# A helical minibinder against a HicB-like antitoxin

The target is a HicB-like antitoxin domain-containing protein from the Patescibacteria group, and the binder is a 79-residue miniprotein. All structures and binding effects here are model predictions, and experiments might show otherwise.

Target sequence: MKQKILKYDVVYEEQEVGGYTVTVPALPGCISEGDTFEEAKTNISEAITAYLESMVRHGEKIPSRDTNILVEQIKVQRPIV

Starting design: MEKFEVFEEAAKRYSPAALDALILYARRRAEKRPKRFRQAGEALERYPPDGSLEVAAEFLAKFLSPRALYRFLQMAEEM

Here is the predicted structure of the unmutated complex.
Amino acid sequence: MKQKILKYDVVYEEQEVGGYTVTVPALPGCISEGDTFEEAKTNISEAITAYLESMVRHGEKIPSRDTNILVEQIKVQRPIV
Amino acid sequence: MEKFEVFEEAAKRYSPAALDALILYARRRAEKRPKRFRQAGEALERYPPDGSLEVAAEFLAKFLSPRALYRFLQMAEEM
């Protein structure tokens, strides 16, 4: 059986006290965290693997590609109050 | 009690596959890092993956940091 490589966009949210919370937009409820970026990356990979395994066990179709996500920074002036 | 009620309502918005995935992931992490996740590991032994949402809520509150739990609940409301 041929192994297929799946790609998913992940979103890192750095916390004020340090560390990251990581979510996966294409996989609702898939979440992890780590004290460093590299740790969080490893952890979310494991969480994604478990999520996909659970989808298979529940008879759900695994997405073959990520949701298209575009991230952009927009500059605005600070309000004068 | 209010925290568990909010969690249970949010957890119902996720699919059973999503909740089971988080439990599966947490079990694997507790096996790899038993000291770090001792309380979550002990909760998993009492509350098997096919338990009630109330049991799952208690487990996830012990597994996720407060920040991650908050994000998990917030995402449920966006669905």
């Amino acid at each position: 059986m041929k192994q297929k490589i799946l790609k998913y966009d992940v979103v890192y949210e750095e916390q004020e006290v340090g560390g990251y919370t990581v979510t996966v937009p294409a996989l609702p409820g898939c979440i992890s965290e780590g004290d460093t970026f590299e740790e969080a990356k490893t952890n979310i990979s494991e969480a994604i693997t478990a999520y996909l395994e659970s989808m298979v066990r529940h008879g759900e179709k695994i997405p073959s590609r990520d949701t298209n996500i575009l991230v952009e920074q927009i500059k605005v002036q600070r309000p004068i109050v | 009690m209010e925290k568990f009620e909010v969690f249970e309502e949010a957890a119902k918005r996720y699919s059973p596959a999503a909740l089971d995935a988080l439990i599966l992931y947490a079990r694997r992490r507790a096996e790899k890092r038993p000291k770090r996740f001792r309380q979550a590991g002990e909760a998993l032994e009492r509350y098997p993956p096919d338990g009630s949402l109330e049991v799952a809520a208690e487990f996830l509150a012990k597994f996720l940091s407060p920040r991650a739990l908050y994000r998990f609940l917030q995402m449920a409301e966006e669905m």

The binder's second helix lies along a target helix. Its Ala17 and Asp20 meet target Ser54 and His58, Ala18 and Ala21 rest on target Tyr51, and Tyr25 lodges among target Ser32, Asn43, Glu46 and Ala47. Binder Arg28 and Lys32 pair with target Glu53 and Glu46.

The binder's fifth helix and the preceding loop cover the target's strands, with Leu64, Arg71 and Phe72 gathered around target Ile31. Substitutions are carried forward only when they improve on the best design so far.

## Trial 1

The variant with glutamate in place of Pro16, glutamine in place of Leu22, histidine in place of Arg29 and tyrosine in place of Lys32 is predicted to bind much less strongly than the starting design.

Binder Gln22 gains hydrogen bonds to the backbone of target Gly29 and Ile31, and His29 bonds to target Glu46. However, Tyr32 cannot keep lysine's salt bridge to that glutamate. Removing positive charge beside an acidic surface may cost more than the new bonds return.

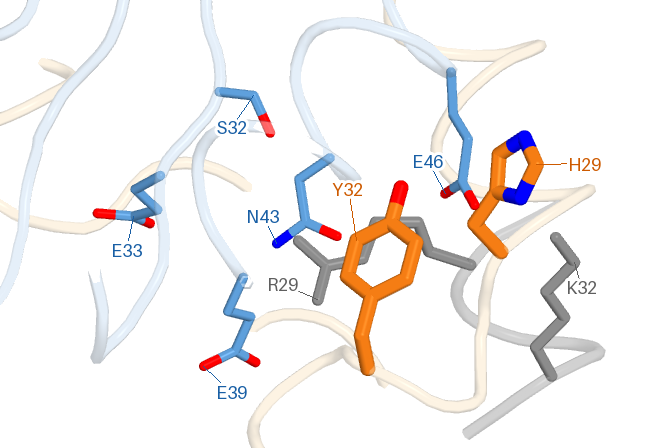
Histidine replaces Arg29 and tyrosine replaces Lys32 near target Glu39, Asn43 and Glu46, with old side chains gray, new ones orange and target residues blue. Here and below, any dashes link polar atoms that lie close in one sampled model; the text follows the consensus of the predictions, so the two can differ.

## Trial 2

Checked in silico, glycine in place of Asp20, asparagine in place of Leu22, tryptophan in place of Tyr25 and leucine in place of Phe72 look like a large downgrade.

No reliable complex emerges, so only the old contacts offer clues. Glycine cannot reproduce Asp20's hydrogen bond to target His58, and tryptophan lacks the hydroxyl that tyrosine offers to target Ser32.

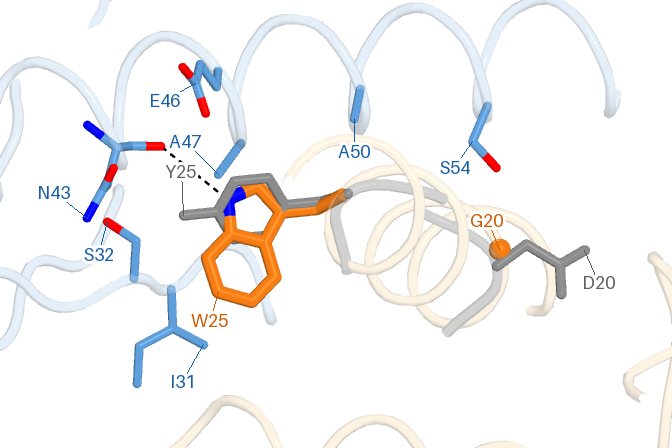
Tryptophan replaces Tyr25 and glycine replaces Asp20, shown with target Ser32, Asn43, Glu46 and Ser54.

## Trial 3

Lysine in place of Arg36, valine in place of Ala68 and isoleucine in place of Met75 are predicted to make a poorer binder than the starting design.

Val68 presses on target Ile31 and Glu33, which alanine only grazed, and Ile75 meets Ile31 where methionine reached target Thr23. Binder Tyr25 loses its hydrogen bonds, and Phe72 leaves target Gly29. Branched side chains crowding Ile31 may shift the binder's seating.

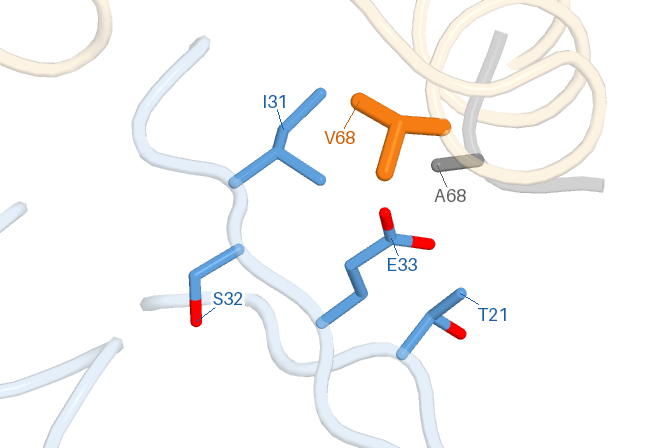
Valine replaces Ala68 beside target Thr21, Ile31, Ser32 and Glu33.

## Trial 4

With phenylalanine in place of Tyr14, glutamate in place of Ser15, histidine in place of Leu24 and arginine in place of Lys32, one would expect binding about as tight as before. The starting design stays.

Phe14 still covers target Pro28 and Gly29, and Arg32 still pairs with target Glu46, suggesting that a ring and a positive charge are the useful features. Glu15 approaches the like charge of target Glu60, and His24 gives up leucine's contact with target Ala50. Binder Asp20 trades target His58 for Ser54 and Arg57, so gains and losses may cancel.

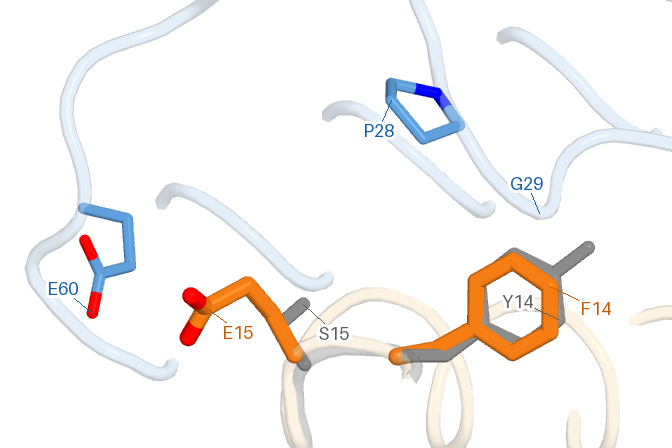
Phenylalanine replaces Tyr14 and glutamate replaces Ser15 near target Pro28, Gly29 and Glu60.

## Trial 5

The variant with isoleucine in place of Pro16, leucine in place of Ala18 and glycine in place of Ala68 is computed to bind far less strongly.

Its placement is uncertain. Binder Ala18 already sits against target Tyr51, where leucine may not fit, and glycine could loosen the fifth helix.

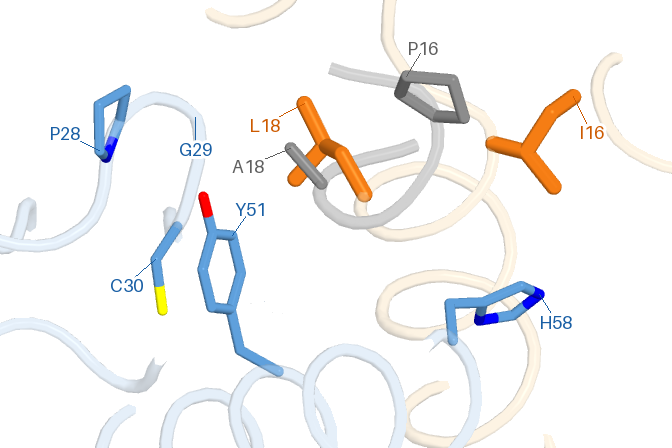
Leucine replaces Ala18 and isoleucine replaces Pro16 near target Pro28, Tyr51 and His58.

## Trial 6

Serine in place of Tyr14 and asparagine in place of Tyr25, Arg33 and Ser65 look, in silico, like a severe downgrade.

The variant finds no dependable position. It lacks the ring that covered target Pro28 and Gly29 and the one that lay on target Glu46 and Ala47. Short polar side chains are unlikely to bury as much surface.

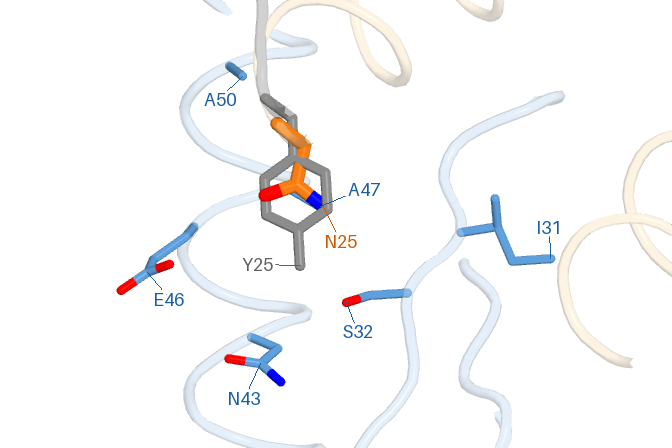
Asparagine replaces Tyr25 near target Ser32, Asn43, Glu46 and Ala47, with the variant laid onto the earlier design's pose.

## Trial 7

Phenylalanine in place of Leu64, arginine in place of Glu77 and leucine in place of Met79 are predicted to make a better binder. This becomes the best design so far, and all three are carried forward.

Phe64 rests on target Ile31 as leucine did, perhaps covering it more fully. Arg77 makes no lasting contact, though its charge could suit an acidic target, and Leu79 only brushes target Pro28. Binder Arg29 settles against target Asn43, while Tyr25 loses its bond to that residue's backbone. These modest changes do not single out a cause.

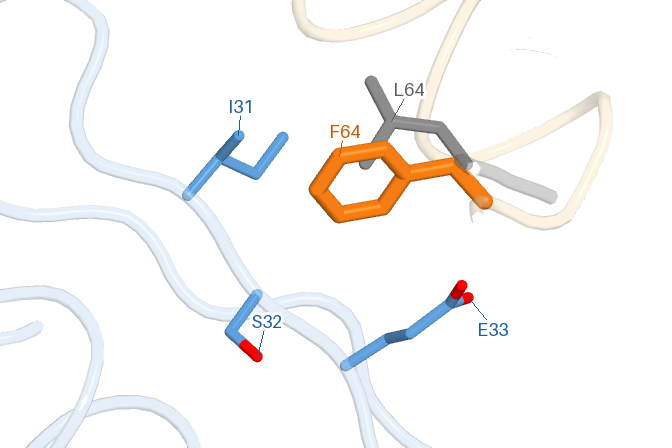
Phenylalanine replaces Leu64 beside target Ile31, Ser32 and Glu33.

## Trial 8

One would expect proline in place of Ala17, glutamate in place of Arg28 and glutamine in place of Arg29 to weaken binding greatly relative to the trial 7 design.

No trustworthy arrangement is found. Proline may distort the backbone where Ala17 bonded to target Ser54. Binder Arg28 lay near the like charge of target Arg57 but paired with Glu53, an attraction that glutamate would turn into repulsion.

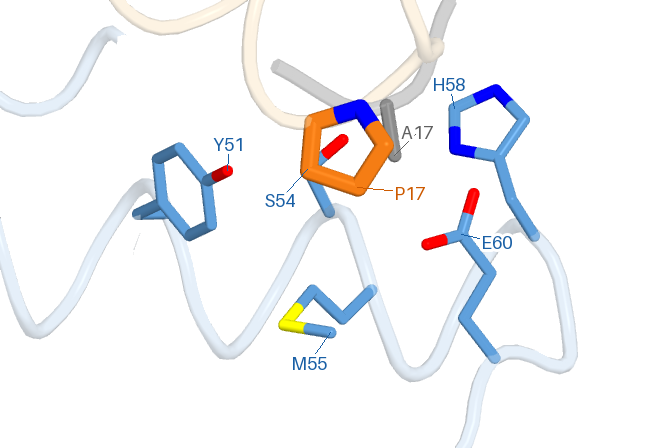
Proline replaces Ala17 near target Tyr51, Ser54, Met55 and His58.

## Trial 9

The variant with leucine in place of Asp20, lysine in place of Tyr25, tryptophan in place of Arg28 and threonine in place of Ala68 is expected to bind much less strongly.

The model cannot place it with confidence. Leucine cannot hydrogen-bond to target His58, tryptophan cannot form a salt bridge with target Glu53, and lysine lacks tyrosine's flat face. Any of these losses could contribute.

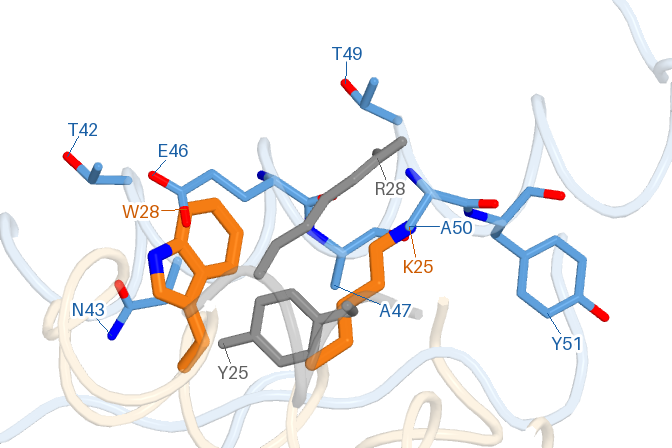
Lysine replaces Tyr25 and tryptophan replaces Arg28 near target Asn43, Glu46, Ala47 and Ala50, with the variant laid onto the earlier design's pose.

## Trial 10

Checked in silico, leucine in place of Tyr25, lysine in place of Arg33 and methionine in place of Arg36 look like a major step down.

The binding geometry is unresolved. In the best design so far, Arg36 forms salt bridges with target Asp35 and Glu39, which neutral methionine cannot make. Leucine preserves nonpolar character at position 25, but neither tyrosine's shape nor its reach.

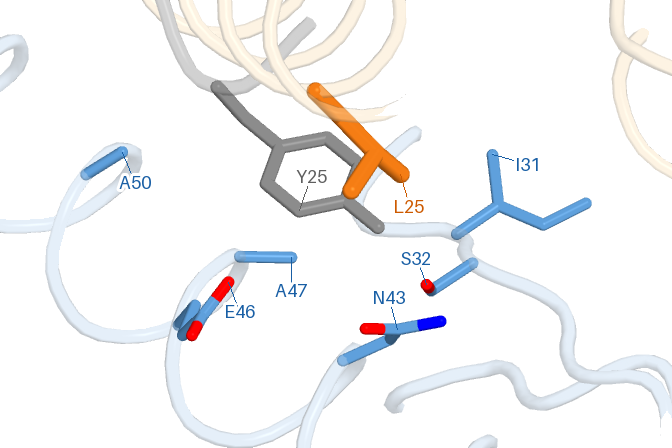
Leucine replaces Tyr25 near target Ser32, Asn43, Glu46 and Ala47.

## Trial 11

Proline in place of Ser15, tryptophan in place of Ala17, phenylalanine in place of Leu22 and asparagine in place of Arg67 give what is modelled as a far poorer binder.

Trp17 spreads across target Tyr51, Ser54, Met55, His58 and Glu60, hydrogen-bonding to Tyr51, and Phe22 meets target Ile31. Asn67 largely withdraws from target Gln15, and binder Arg29 leaves target Asn43. The contacts do not explain so large a drop, but more contact evidently need not improve the prediction.

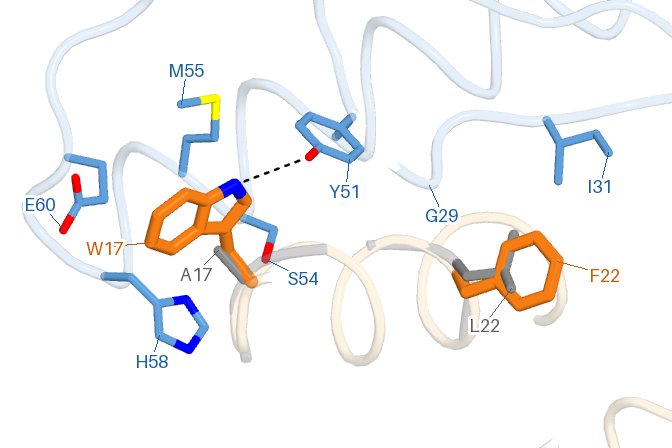
Tryptophan replaces Ala17 and phenylalanine replaces Leu22 near target Ile31, Tyr51, Met55 and His58.

## Trial 12

With tyrosine in place of Asp20, alanine in place of Lys32, lysine in place of Arg36 and glutamate in place of Ala68, one would expect much weaker binding.

No convincing complex forms. Alanine removes the salt bridge to target Glu46, Glu68 would put negative charge near target Glu33, and tyrosine may be too bulky for aspartate's place beside target His58.

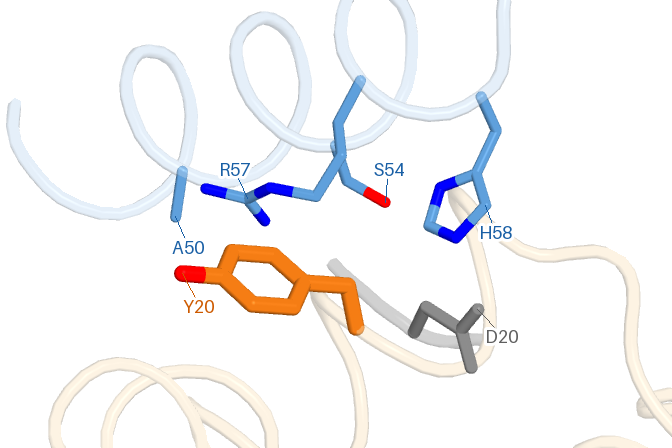
Tyrosine replaces Asp20 near target Ala50, Ser54, Arg57 and His58.

## Trial 13

The variant with leucine in place of Tyr14, glycine in place of Lys62 and leucine in place of Phe72 is predicted to bind less strongly.

Leu14 loses target Pro28 and only skims Gly29, while Leu72 keeps target Gly29 but loses Ile31. Position 62 stays clear of the target. Binder Met75 and Leu79 close in on target Gly29 and Pro28, apparently without making up for the missing rings.

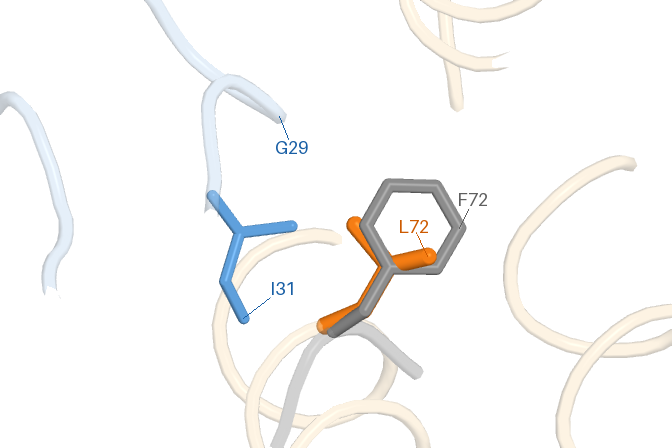
Leucine replaces Phe72 beside target Gly29 and Ile31.

## Trial 14

In silico, arginine in place of Ser15, serine in place of Ala17, leucine in place of Arg29 and histidine in place of Ser65 look like a steep downgrade.

The variant's position is in doubt. Binder Ser65 bonded to target Glu33 through both backbone and side chain, a geometry histidine may not match. Leu29 also removes a positive charge beside the target's acidic helix.

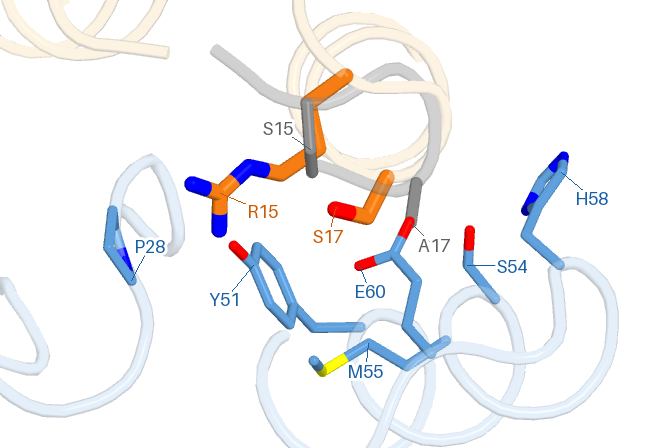
Serine replaces Ala17 and arginine replaces Ser15 near target Tyr51, Ser54, His58 and Glu60.

## Trial 15

Asparagine in place of Ser15, tryptophan in place of Ala18, serine in place of Asp20 and lysine in place of Arg36 are predicted to make a much poorer binder than the best design so far.

No reliable fit is obtained. Like leucine in trial 5, Trp18 may be too large to sit against target Tyr51, and Ser20 may fall short of target His58.

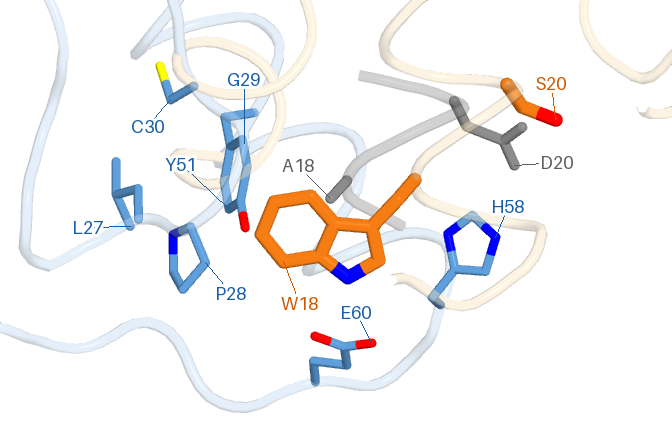
Tryptophan replaces Ala18 and serine replaces Asp20 near target Pro28, Tyr51 and His58, with the variant laid onto the earlier design's pose.

## Trial 16

One would expect glycine in place of Ala21, lysine in place of Arg36, tyrosine in place of Phe37 and glutamate in place of Asp50 to tighten binding. All four are carried forward into a new best design so far.

Where Ala21 leaned on target Tyr51, Gly21 makes a backbone hydrogen bond to target Ser54. Binder Ala17, Leu22 and Tyr25 gain packing against target Met55, Ile31 and Asn43, respectively. Lys36 keeps the salt bridges to target Asp35 and Glu39, while binder Tyr37 and Glu50 make no lasting contact. Losing a methyl group may let the helix settle closer, though glycine is not tested alone.

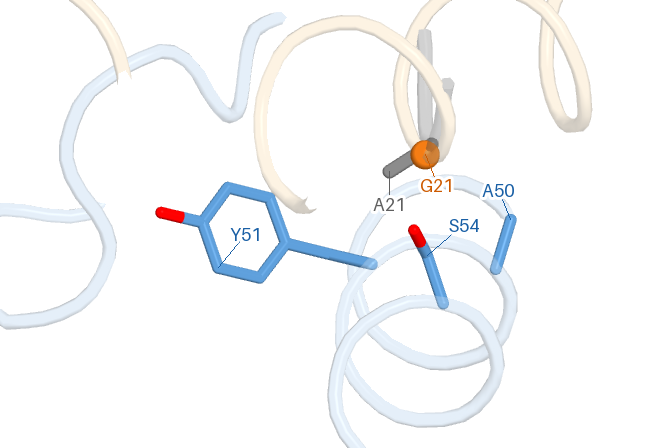
Glycine replaces Ala21 beside target Ala50, Tyr51 and Ser54.

## Trial 17

The variant with tyrosine in place of Ala17, arginine in place of Leu24 and leucine in place of Tyr25 is predicted to bind far less strongly than the trial 16 design.

It has no well-defined placement. Tyr17 may crowd target Met55 and His58, Arg24 puts charge where leucine covered target Ala50, and Leu25 removes the ring spanning target Ser32, Asn43, Glu46 and Ala47.

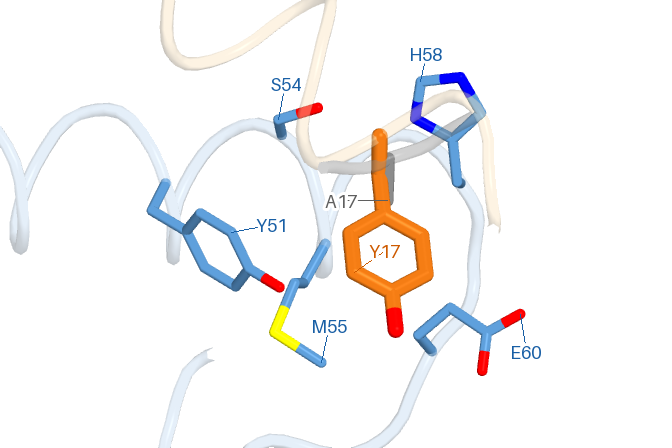
Tyrosine replaces Ala17 near target Tyr51, Ser54, Met55 and His58.

## The resulting design

The best design overall comes from trial 16 and includes the substitutions of trial 7. Its interface is modelled with confidence, and it is predicted to bind far better than the start.

Final design: MEKFEVFEEAAKRYSPAALDGLILYARRRAEKRPKKYRQAGEALERYPPEGSLEVAAEFLAKFFSPRALYRFLQMAREL

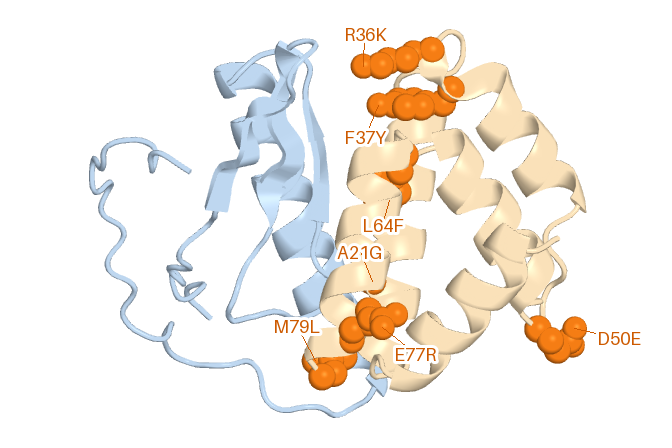
The final complex shows the target in pale blue and the binder in pale orange, with side chains that differ from the start as orange spheres.

## What this target wants from a binder

Because substitutions come in groups, each preference is an inference. The predictions favor small residues at binder positions 17, 18 and 21, facing target Tyr51, Ser54 and Met55, with Asp20 beside target His58. They favor tyrosine at position 25, apparently for its packing, since its original hydrogen bonds are absent from the final design.

Aromatic rings suit binder position 14, over target Pro28 and Gly29, and positions 64 and 72, around target Ile31. Nearby, the favored arrangement keeps Ala68 small and Ser65 bonded to target Glu33.

The predictions also favor arginine or lysine along the target's acidic surface. In the final design, binder Arg28 pairs with target Glu53, Arg29 with Glu39 and Glu46, Lys32 with Glu46, Arg33 with Glu39, Lys36 with Asp35 and Glu39, and Arg71 with Glu13. They disfavor removing these charges, giving up the aromatic rings, or adding bulk at positions 17, 18 and 68, even when that bulk brings new contacts.